Designing a minibinder against an Oceanirhabdus nucleotidase

The target is a nucleotidase from Oceanirhabdus, with this sequence: MRYEMNICIDIDGTITNAYYWVNYMNEHFNLNLVDEDIIYYDLCKVAKVTEEQFEDFYRTYSDEIHGNAVIRENAKQVLENIAHEHNIYYVTARDSSLKKITEEWFQKTGLPKGQLFMLGSHNKVKKAMELKCDLFIEDRYENAIELSQSGIRVLLIDCYYNRHALNNNIKRVTDWTEIKEEIHMISKEKKYA

The starting minibinder has this sequence: MTEEQKAFLEKLLEAIDNGGDTEDLIEIIDNYDDYDEEIVEEYVEYILEYAKEYEGYISDKLYLLILLLKAYSESYNKEKSSQ

The predicted pose of the binder on its target:
Amino acid sequence: MRYEMNICIDIDGTITNAYYWVNYMNEHFNLNLVDEDIIYYDLCKVAKVTEEQFEDFYRTYSDEIHGNAVIRENAKQVLENIAHEHNIYYVTARDSSLKKITEEWFQKTGLPKGQLFMLGSHNKVKKAMELKCDLFIEDRYENAIELSQSGIRVLLIDCYYNRHALNNNIKRVTDWTEIKEEIHMISKEKKYA
Amino acid sequence: MTEEQKAFLEKLLEAIDNGGDTEDLIEIIDNYDDYDEEIVEEYVEYILEYAKEYEGYISDKLYLLILLLKAYSESYNKEKSSQ
């Protein structure tokens, strides 16, 4: 009898530090932001720049930013542990044009192998349903709400920009240690249900 | 609905009509002192009727607004139950 789960995992803000962009934005836009200032997912709002200014910044620096993305504490170790017992799928909004940089980043960081889906959009519900996702790990509040309303269980990693009301299918977690504990508890529920 | 509750909904609908994003909606909800979870279904009915006249981005945001209002209602009830 199997208690193996299909676990979908976002990359940016979930595996990576949520605030690794801050230094790039500060340098480019001549700002003095700190992590606590990142109270909006929309960085145009945080930096008080136009979408066109942010688009130009992103087009210029996206390869460097994504290629140097900093991994959260314990993320690698927890992913290695759960990959032994569960199916791991990396589901990211990153555009497919970033595929090579993303794959090189996975090799450089040594994250466990998993199927990589680069959607080019924040709409993750269709892919999660195709993968028969049992659990989705995310940092983006809108994604968590949409996934949960589709009947998918969500772990939302706490960030300054996602501290809003949650529904019953979403559980807020603070770090990858807590994510490991939640996965263990959910796996036990399924084994003995 | 009271006049104040209707004004609250109209503020949310106007924000969507003006191209507001999710954060704009959350700010309006957070600043509403008299949020009453008991009438969330009336809010939903009003928004669904309003949404019939729209497609695309505005329609998508109206449905997201429904999800936000329900999440706030569930969060409020959850806090009461756990105390």
């Amino acid at each position: 009898m199997r208690y193996e789960m299909n676990i979908c995992i976002d990359i940016d803000g979930t595996i990576t530090n949520a605030y690794y962009w801050v230094n790039y934005m500060n340098e480019h836009f001549n700002l003095n932001l700190v992590d606590e200032d990142i109270i909006y997912y929309d960085l145009c709002k945080v930096a008080k720049v136009t979408e066109e200014q942010f688009e130009d910044f992103y087009r210029t620096y996206s390869d460097e930013i994504h290629g140097n993305a900093v991994i959260r504490e314990n993320a690698k170790q927890v992913l290695e542990n759960i990959a032994h017992e569960h199916n791991i799928y990396y589901v990211t909004a990153r555009d497919s044009s970033l595929k090579k940089i993303t794959e090189e980043w996975f090799q450089k960081t040594g994250l466990p192998k998993g199927q990589l889906f680069m959607l080019g959009s924040h709409n993750k519900v269709k892919k999660a349903m195709e993968l028969k996702c049992d659990l989705f790990i995310e940092d983006r509040y809108e994604n968590a709400i949409e996934l949960s309303q589709s009947g998918i269980r969500v772990l939302l990693i706490d960030c300054y920009y996602n501290r809003h009301a949650l529904n019953n299918n979403i559980k807020r977690v603070t770090d990858w240690t807590e994510i490991k504990e939640e996965i263990h508890m959910i796996s036990k529920e399924k084994k003995y249900a | 609905m009271t006049e104040e509750q209707k004004a609250f909904l109209e503020k949310l609908l106007e924000a969507i009509d003006n191209g507001g994003d999710t954060e704009d909606l959350i700010e309006i909800i957070d600043n509403y002192d008299d949020y009453d979870e008991e009438i969330v279904e009336e809010y939903v009915e009003y928004i669904l009727e309003y949404a019939k006249e729209y497609e695309g981005y505005i329609s998508d945001k109206l449905y997201l607004l429904i999800l936000l209002l329900k999440a706030y209602s569930e969060s409020y009830n959850k806090e009461k139950s756990s105390q």

All structures and binding effects described here are computed, not measured.

Q: Following L68A, how does the binder compare with the starting design?

A: It is predicted to bind far worse. Binder L68, on helix 4, rests against target Y141, and with alanine there the binder has no reliable pose. A methyl group is probably too short to cover the aromatic ring. The starting design remains the template, meaning the best design so far, from which each variant is made.

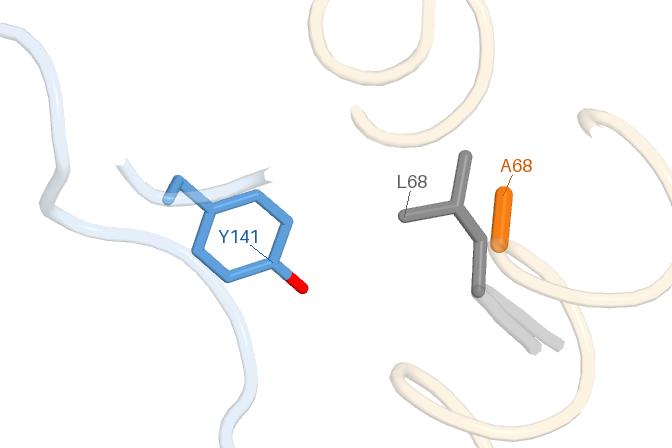
L68A laid onto the template's pose beside target Y141, with the old side chain gray, the new one orange and the target residue blue. Only one of the repeated predictions is pictured each time, with dashes for its possible hydrogen bonds; the text goes by what most predictions agree on, which may be fewer bonds.

Q: Does I26K strengthen or weaken the complex?

A: It greatly weakens the modelled complex. Binder I26, on helix 2, sits against target Y141 and H164, while the lysine variant cannot be placed with confidence. A flexible, charged side chain likely fits poorly against those two rings.

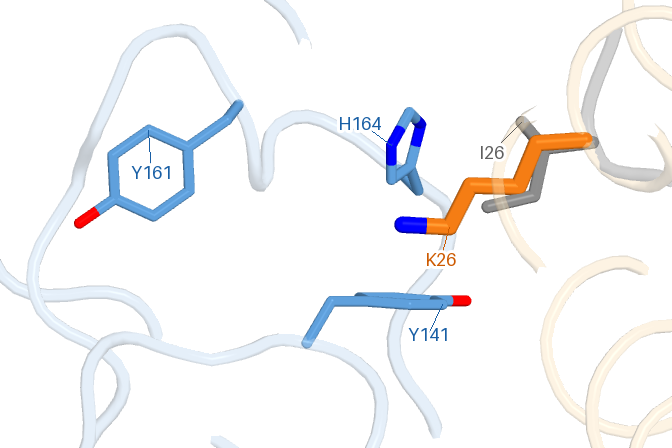
I26K laid onto the template's pose, with target Y141, Y161 and H164.

Q: What does E23P/D24E/K78H do to affinity?

A: It lowers predicted affinity. On the template's helix 2, E23 leans on target Y40 and D24 forms a salt bridge with target K45, while K78 on helix 4 grazes target N168. The variant's pose is uncertain. Proline may disturb the backbone, but no single substitution can be blamed.

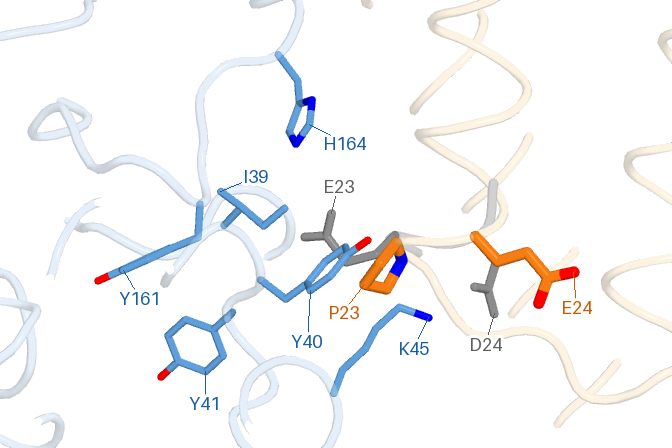
E23P and D24E, with target I39, Y40, Y41, K45, Y161 and H164.

Q: Does K52S loosen or tighten the binder's grip?

A: Neither: the predicted grip is essentially unchanged. Binder position 52, on helix 3, makes no lasting contact with the target as lysine or serine, which probably explains the indifference. The template keeps K52.

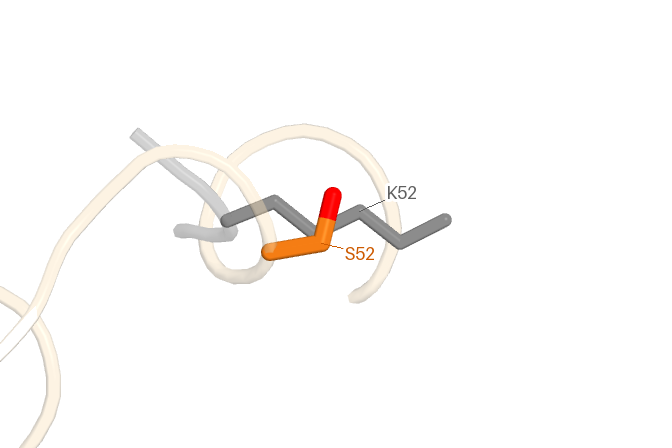
K52S, with no target residue close enough to be drawn.

Q: After D21K, how does binding compare with the template's?

A: It is computed to be far worse. D21, in a binder loop, forms a salt bridge with target K45 but also lies near the negative charge of target D42. Lysine leaves the binder without a dependable pose. Turning attraction to K45 into repulsion apparently outweighs any relief near D42.

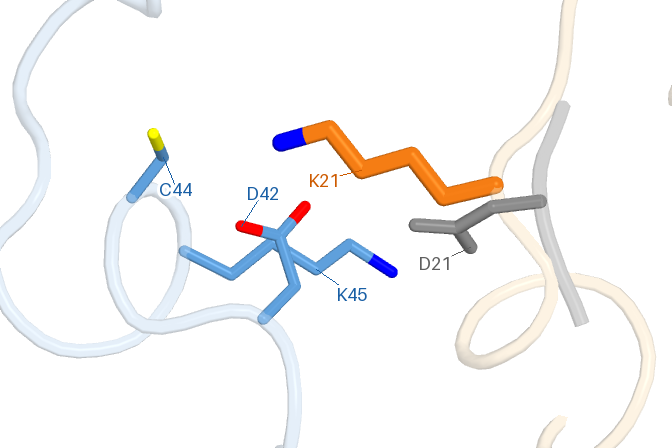
D21K laid onto the template's pose, with target D42, C44 and K45.

Q: Is the complex stronger or weaker with I26L?

A: It is predicted to be stronger, and this variant becomes the template. Leucine meets target Y141 and H164 just as isoleucine does. Elsewhere, binder D30 gains a hydrogen bond to target H164, and binder Y72 gains one to the backbone of target A165. Moving the side chain's branch farther from the backbone may let both helices settle more snugly.

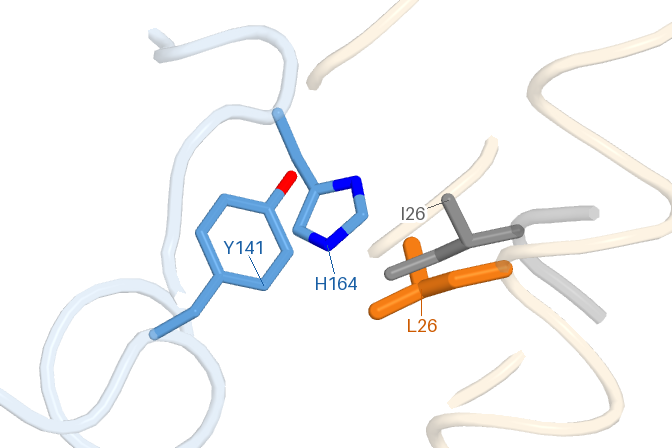
I26L beside target Y141 and H164.

Q: How does E23Q affect affinity?

A: Predicted affinity holds steady. In this template, binder E23 lies against target Y40 and hydrogen-bonds to the backbone of target Y41. Glutamine keeps the packing but loses the bond, which suggests the bond adds little. E23 stays.

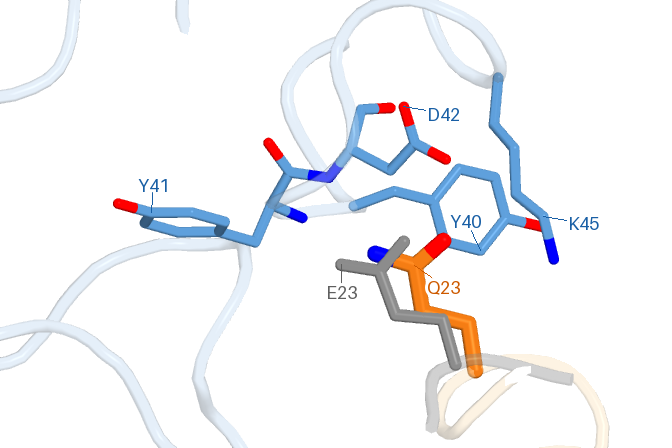
E23Q with target Y40, Y41, D42 and K45.

Q: Does E74R weaken or strengthen the hold on the target?

A: It sharply weakens the predicted hold. Binder E74, on helix 4, rests on target N167 and hydrogen-bonds to both the backbone and side chain of target N168. With arginine, no convincing pose emerges. A carboxylate accepts hydrogen bonds whereas arginine donates them, so this target loop may need an acceptor.

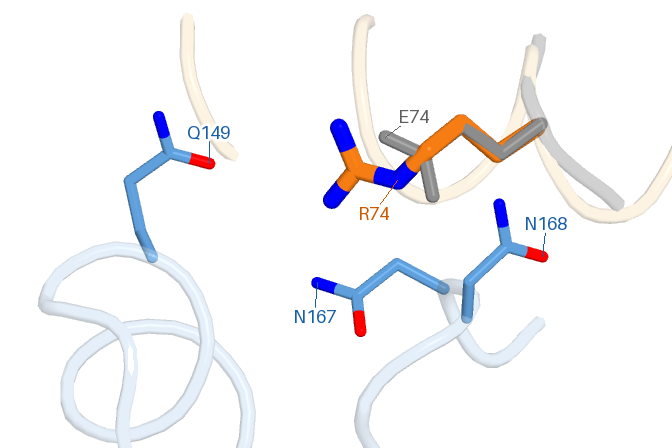
E74R laid onto the template's pose, with target Q149, N167 and N168.

Q: With E23K/L68F/E74Y, how does the binder measure up to the template?

A: It is expected to bind far worse. In the template, E23 engages target Y40 and Y41, L68 lies against target Y141 and I145, and E74 holds target N167 and N168. The variant has no trustworthy pose. A charge reversal and two bulky rings alter three patches at once, so their effects cannot be separated.

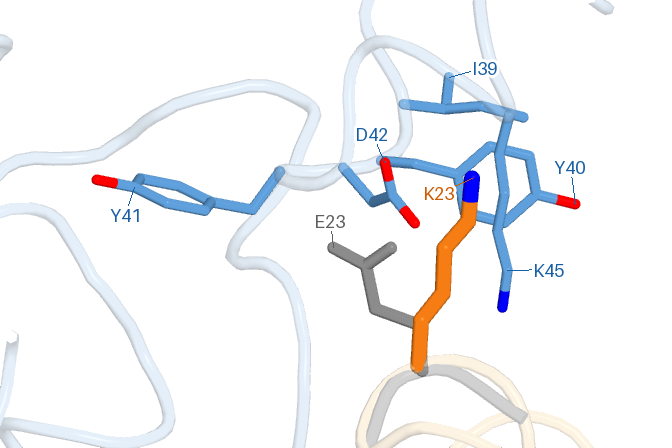
E23K laid onto the template's pose, with target I39, Y40, Y41, D42 and K45.

Q: Does E74K strengthen or weaken the complex?

A: It weakens the predicted complex. The binder's lysine only brushes target N167 and N168, and glutamate's hydrogen bonds are gone. Like arginine, lysine cannot accept those bonds, which supports the idea that an acceptor matters here.

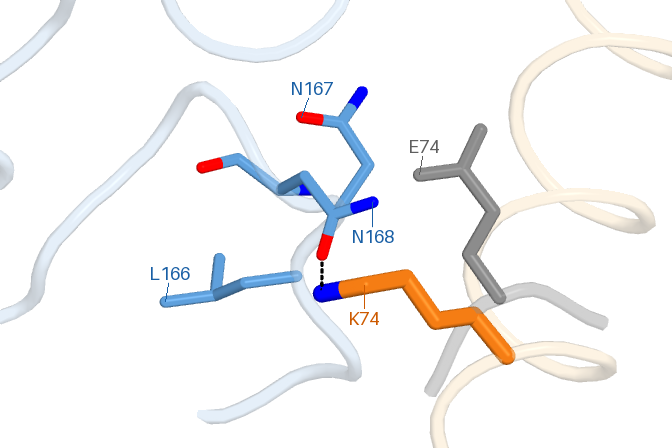
E74K beside target L166, N167 and N168.

Q: What does L26A do to affinity?

A: It lowers computed affinity steeply. Binder L26 covers target Y141 and H164, and trimming it to alanine leaves the binder's placement in doubt. Being nonpolar seems insufficient without the bulk to reach the rings.

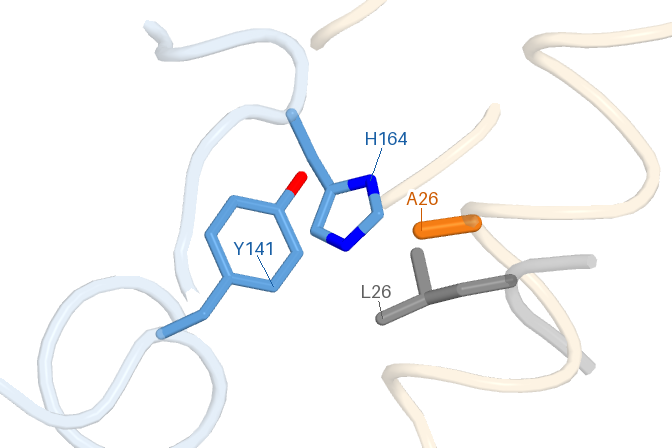
L26A beside target Y141 and H164.

Q: Is the grip looser or tighter after L26H?

A: The modelled grip is much looser. Histidine still contacts target Y141 and H164 and even adds a hydrogen bond to target E142, but binder Y72 loses its bond to the backbone of target A165. A flat, polar ring probably fills this space less well than leucine, and the new bond does not appear to compensate. The template keeps L26.

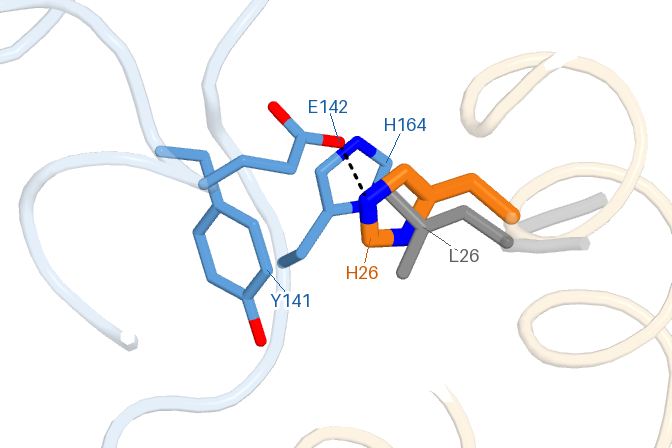
L26H with target Y141, E142 and H164.

Q: Following L68I, how does the binder compare with the template?

A: It is predicted to bind far better, and L68I joins I26L in the template. Binder L68 touches target Y141 and I145, whereas isoleucine keeps only the contact with Y141. The contacts do not explain the gain, though a subtle difference in fit is possible.

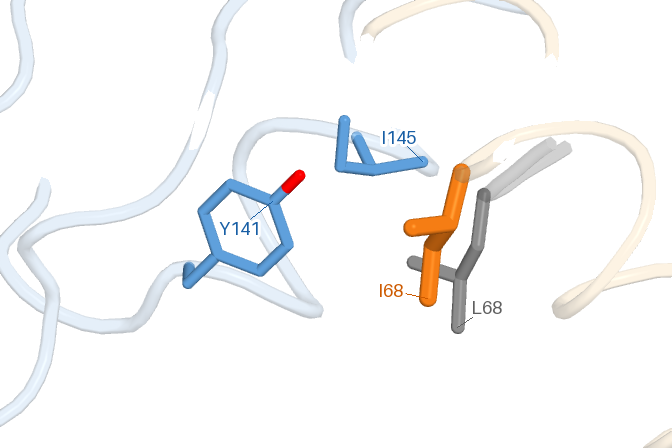
L68I beside target Y141 and I145.

Q: Does Y54K/L67G/S81A make the complex stronger or weaker?

A: It makes the modelled complex stronger, and all three substitutions enter the template. Binder positions 54, on helix 3, and 81, on helix 4, have no persistent target contact before or after. Binder L67, on helix 4, presses on target I145 and Q149, which glycine hardly reaches.

Meanwhile, binder Y63 gains packing and a backbone hydrogen bond with target Q149, binder I68 picks up target I145, and binder Y72 loses its bond to the backbone of target A165. Removing leucine's bulk may let helix 4 sit closer, but no variant tests L67G alone.

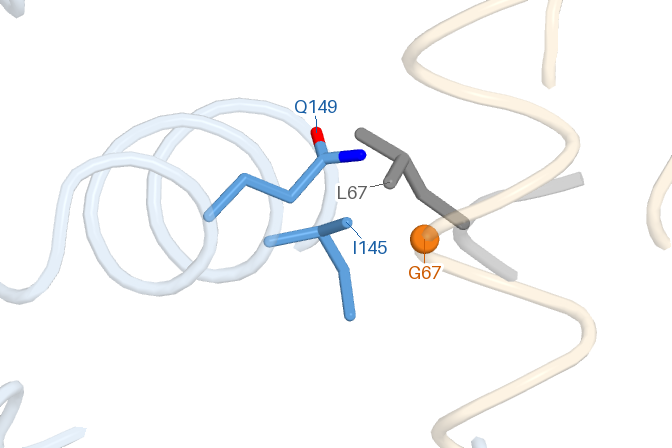
L67G beside target I145 and Q149.

Q: What happens to affinity with T22S?

A: Nothing meaningful, according to the prediction. At binder position 22, on helix 2, threonine and serine both touch target E142 and hydrogen-bond to it. They share a hydroxyl, and threonine's extra methyl seems dispensable. The template retains T22.

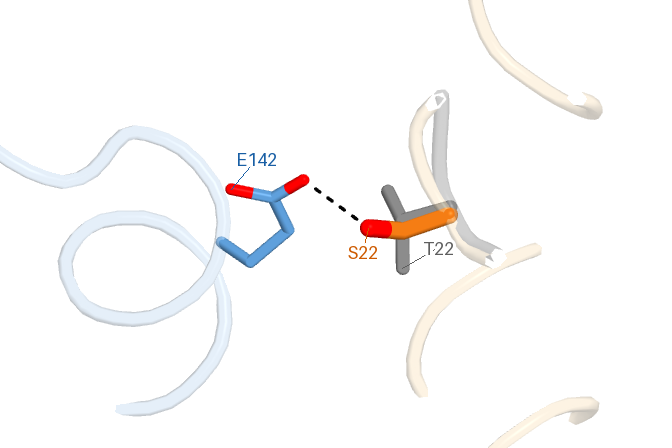
T22S beside target E142.

Q: On the present template, does E23Q weaken or strengthen the grip?

A: Neither: the computed grip is about the same. Binder E23 now hydrogen-bonds to the backbones of target Y41 and D42. Glutamine gives up these bonds but stays against target Y40, again suggesting that they contribute little. The substitution is not carried forward.

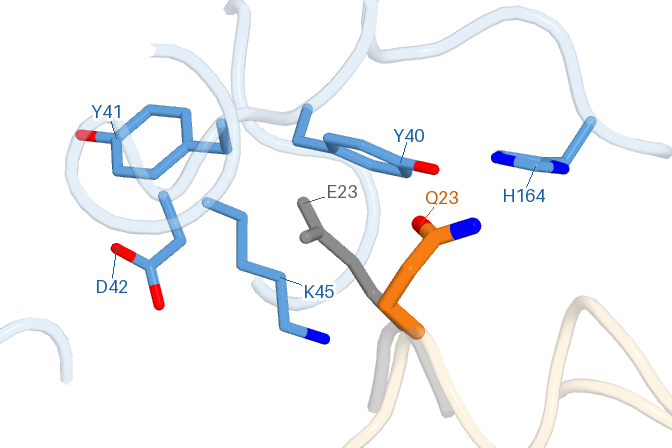
E23Q with target Y40, Y41, D42, K45 and H164.

Q: After S75A, how does the binder compare with the template?

A: It is predicted to bind comparably. Binder position 75, on helix 4, only skims target A165 and L166 with either side chain, so the hydroxyl appears to do little there. S75 stays.

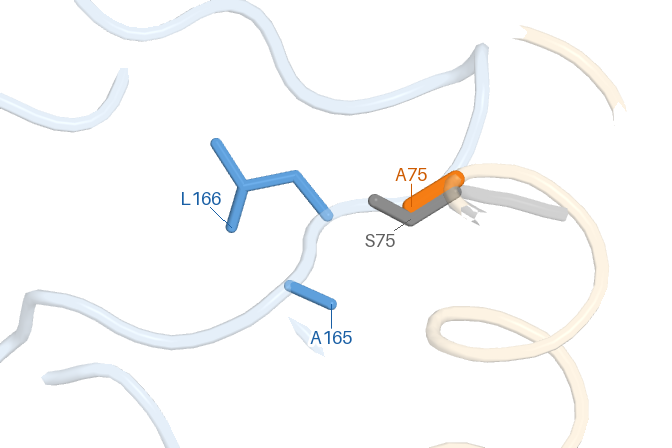
S75A beside target A165 and L166.

Q: Does D24S/L26S/L64F strengthen or weaken the complex?

A: It severely weakens the predicted complex. In the template, D24 pairs with target K45, L26 covers target Y141 and H164, and L64 on helix 4 nestles against target E142, I145 and E146. The variant finds no reliable pose. Given the L26A result, serine at 26 could be enough, but losing the charge at 24 or crowding at 64 may contribute too.

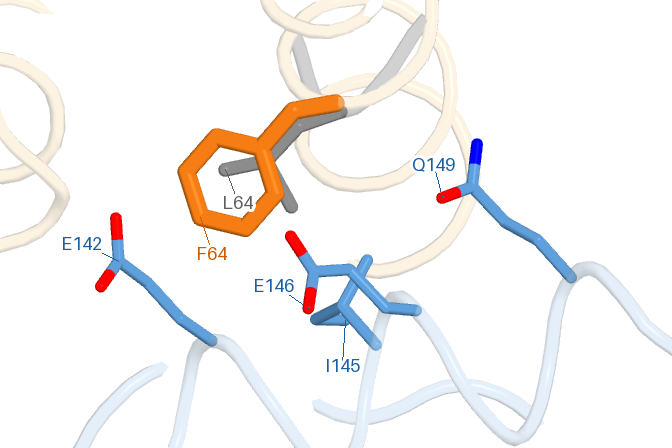
L64F laid onto the template's pose, with target E142, I145, E146 and Q149.

The best design overall carries I26L/Y54K/L67G/L68I/S81A. It has a confidently modelled interface and is predicted to bind far better than the start.

Its sequence is: MTEEQKAFLEKLLEAIDNGGDTEDLLEIIDNYDDYDEEIVEEYVEYILEYAKEKEGYISDKLYLLIGILKAYSESYNKEKASQ

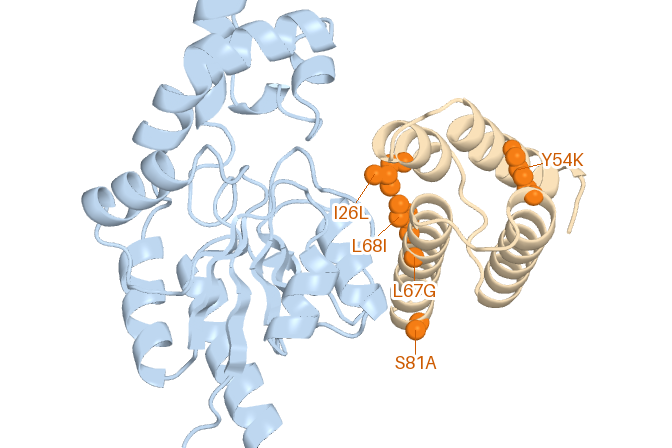
The whole final complex, with the target pale blue, the binder pale orange and the side chains that differ from the start as orange spheres.

Against this target, the predictions favor branched, nonpolar side chains of a particular shape: leucine at binder position 26, against target Y141 and H164, and isoleucine at 68, against target Y141 and I145. Binder L64 extends this patch, and binder Y63 meets target Q149. Glycine at binder position 67 is favored as part of Y54K/L67G/S81A, with its own share unknown.

Around that core, the predictions favor acidic side chains at binder position 21, facing target K45, and at 74, facing target N168. The final model also links binder D24 to target K45, binder T22 to target E142, binder D30 and Y72 to target H164, and binder K78 to target N168, though no variant isolates the worth of these bonds. The binder tolerates serine at 22 or 52, glutamine at 23 and alanine at 75.

The binder substitutions the predictions argue against are alanine at 26 or 68, lysine or histidine at 26, and a positive charge at 21 or 74.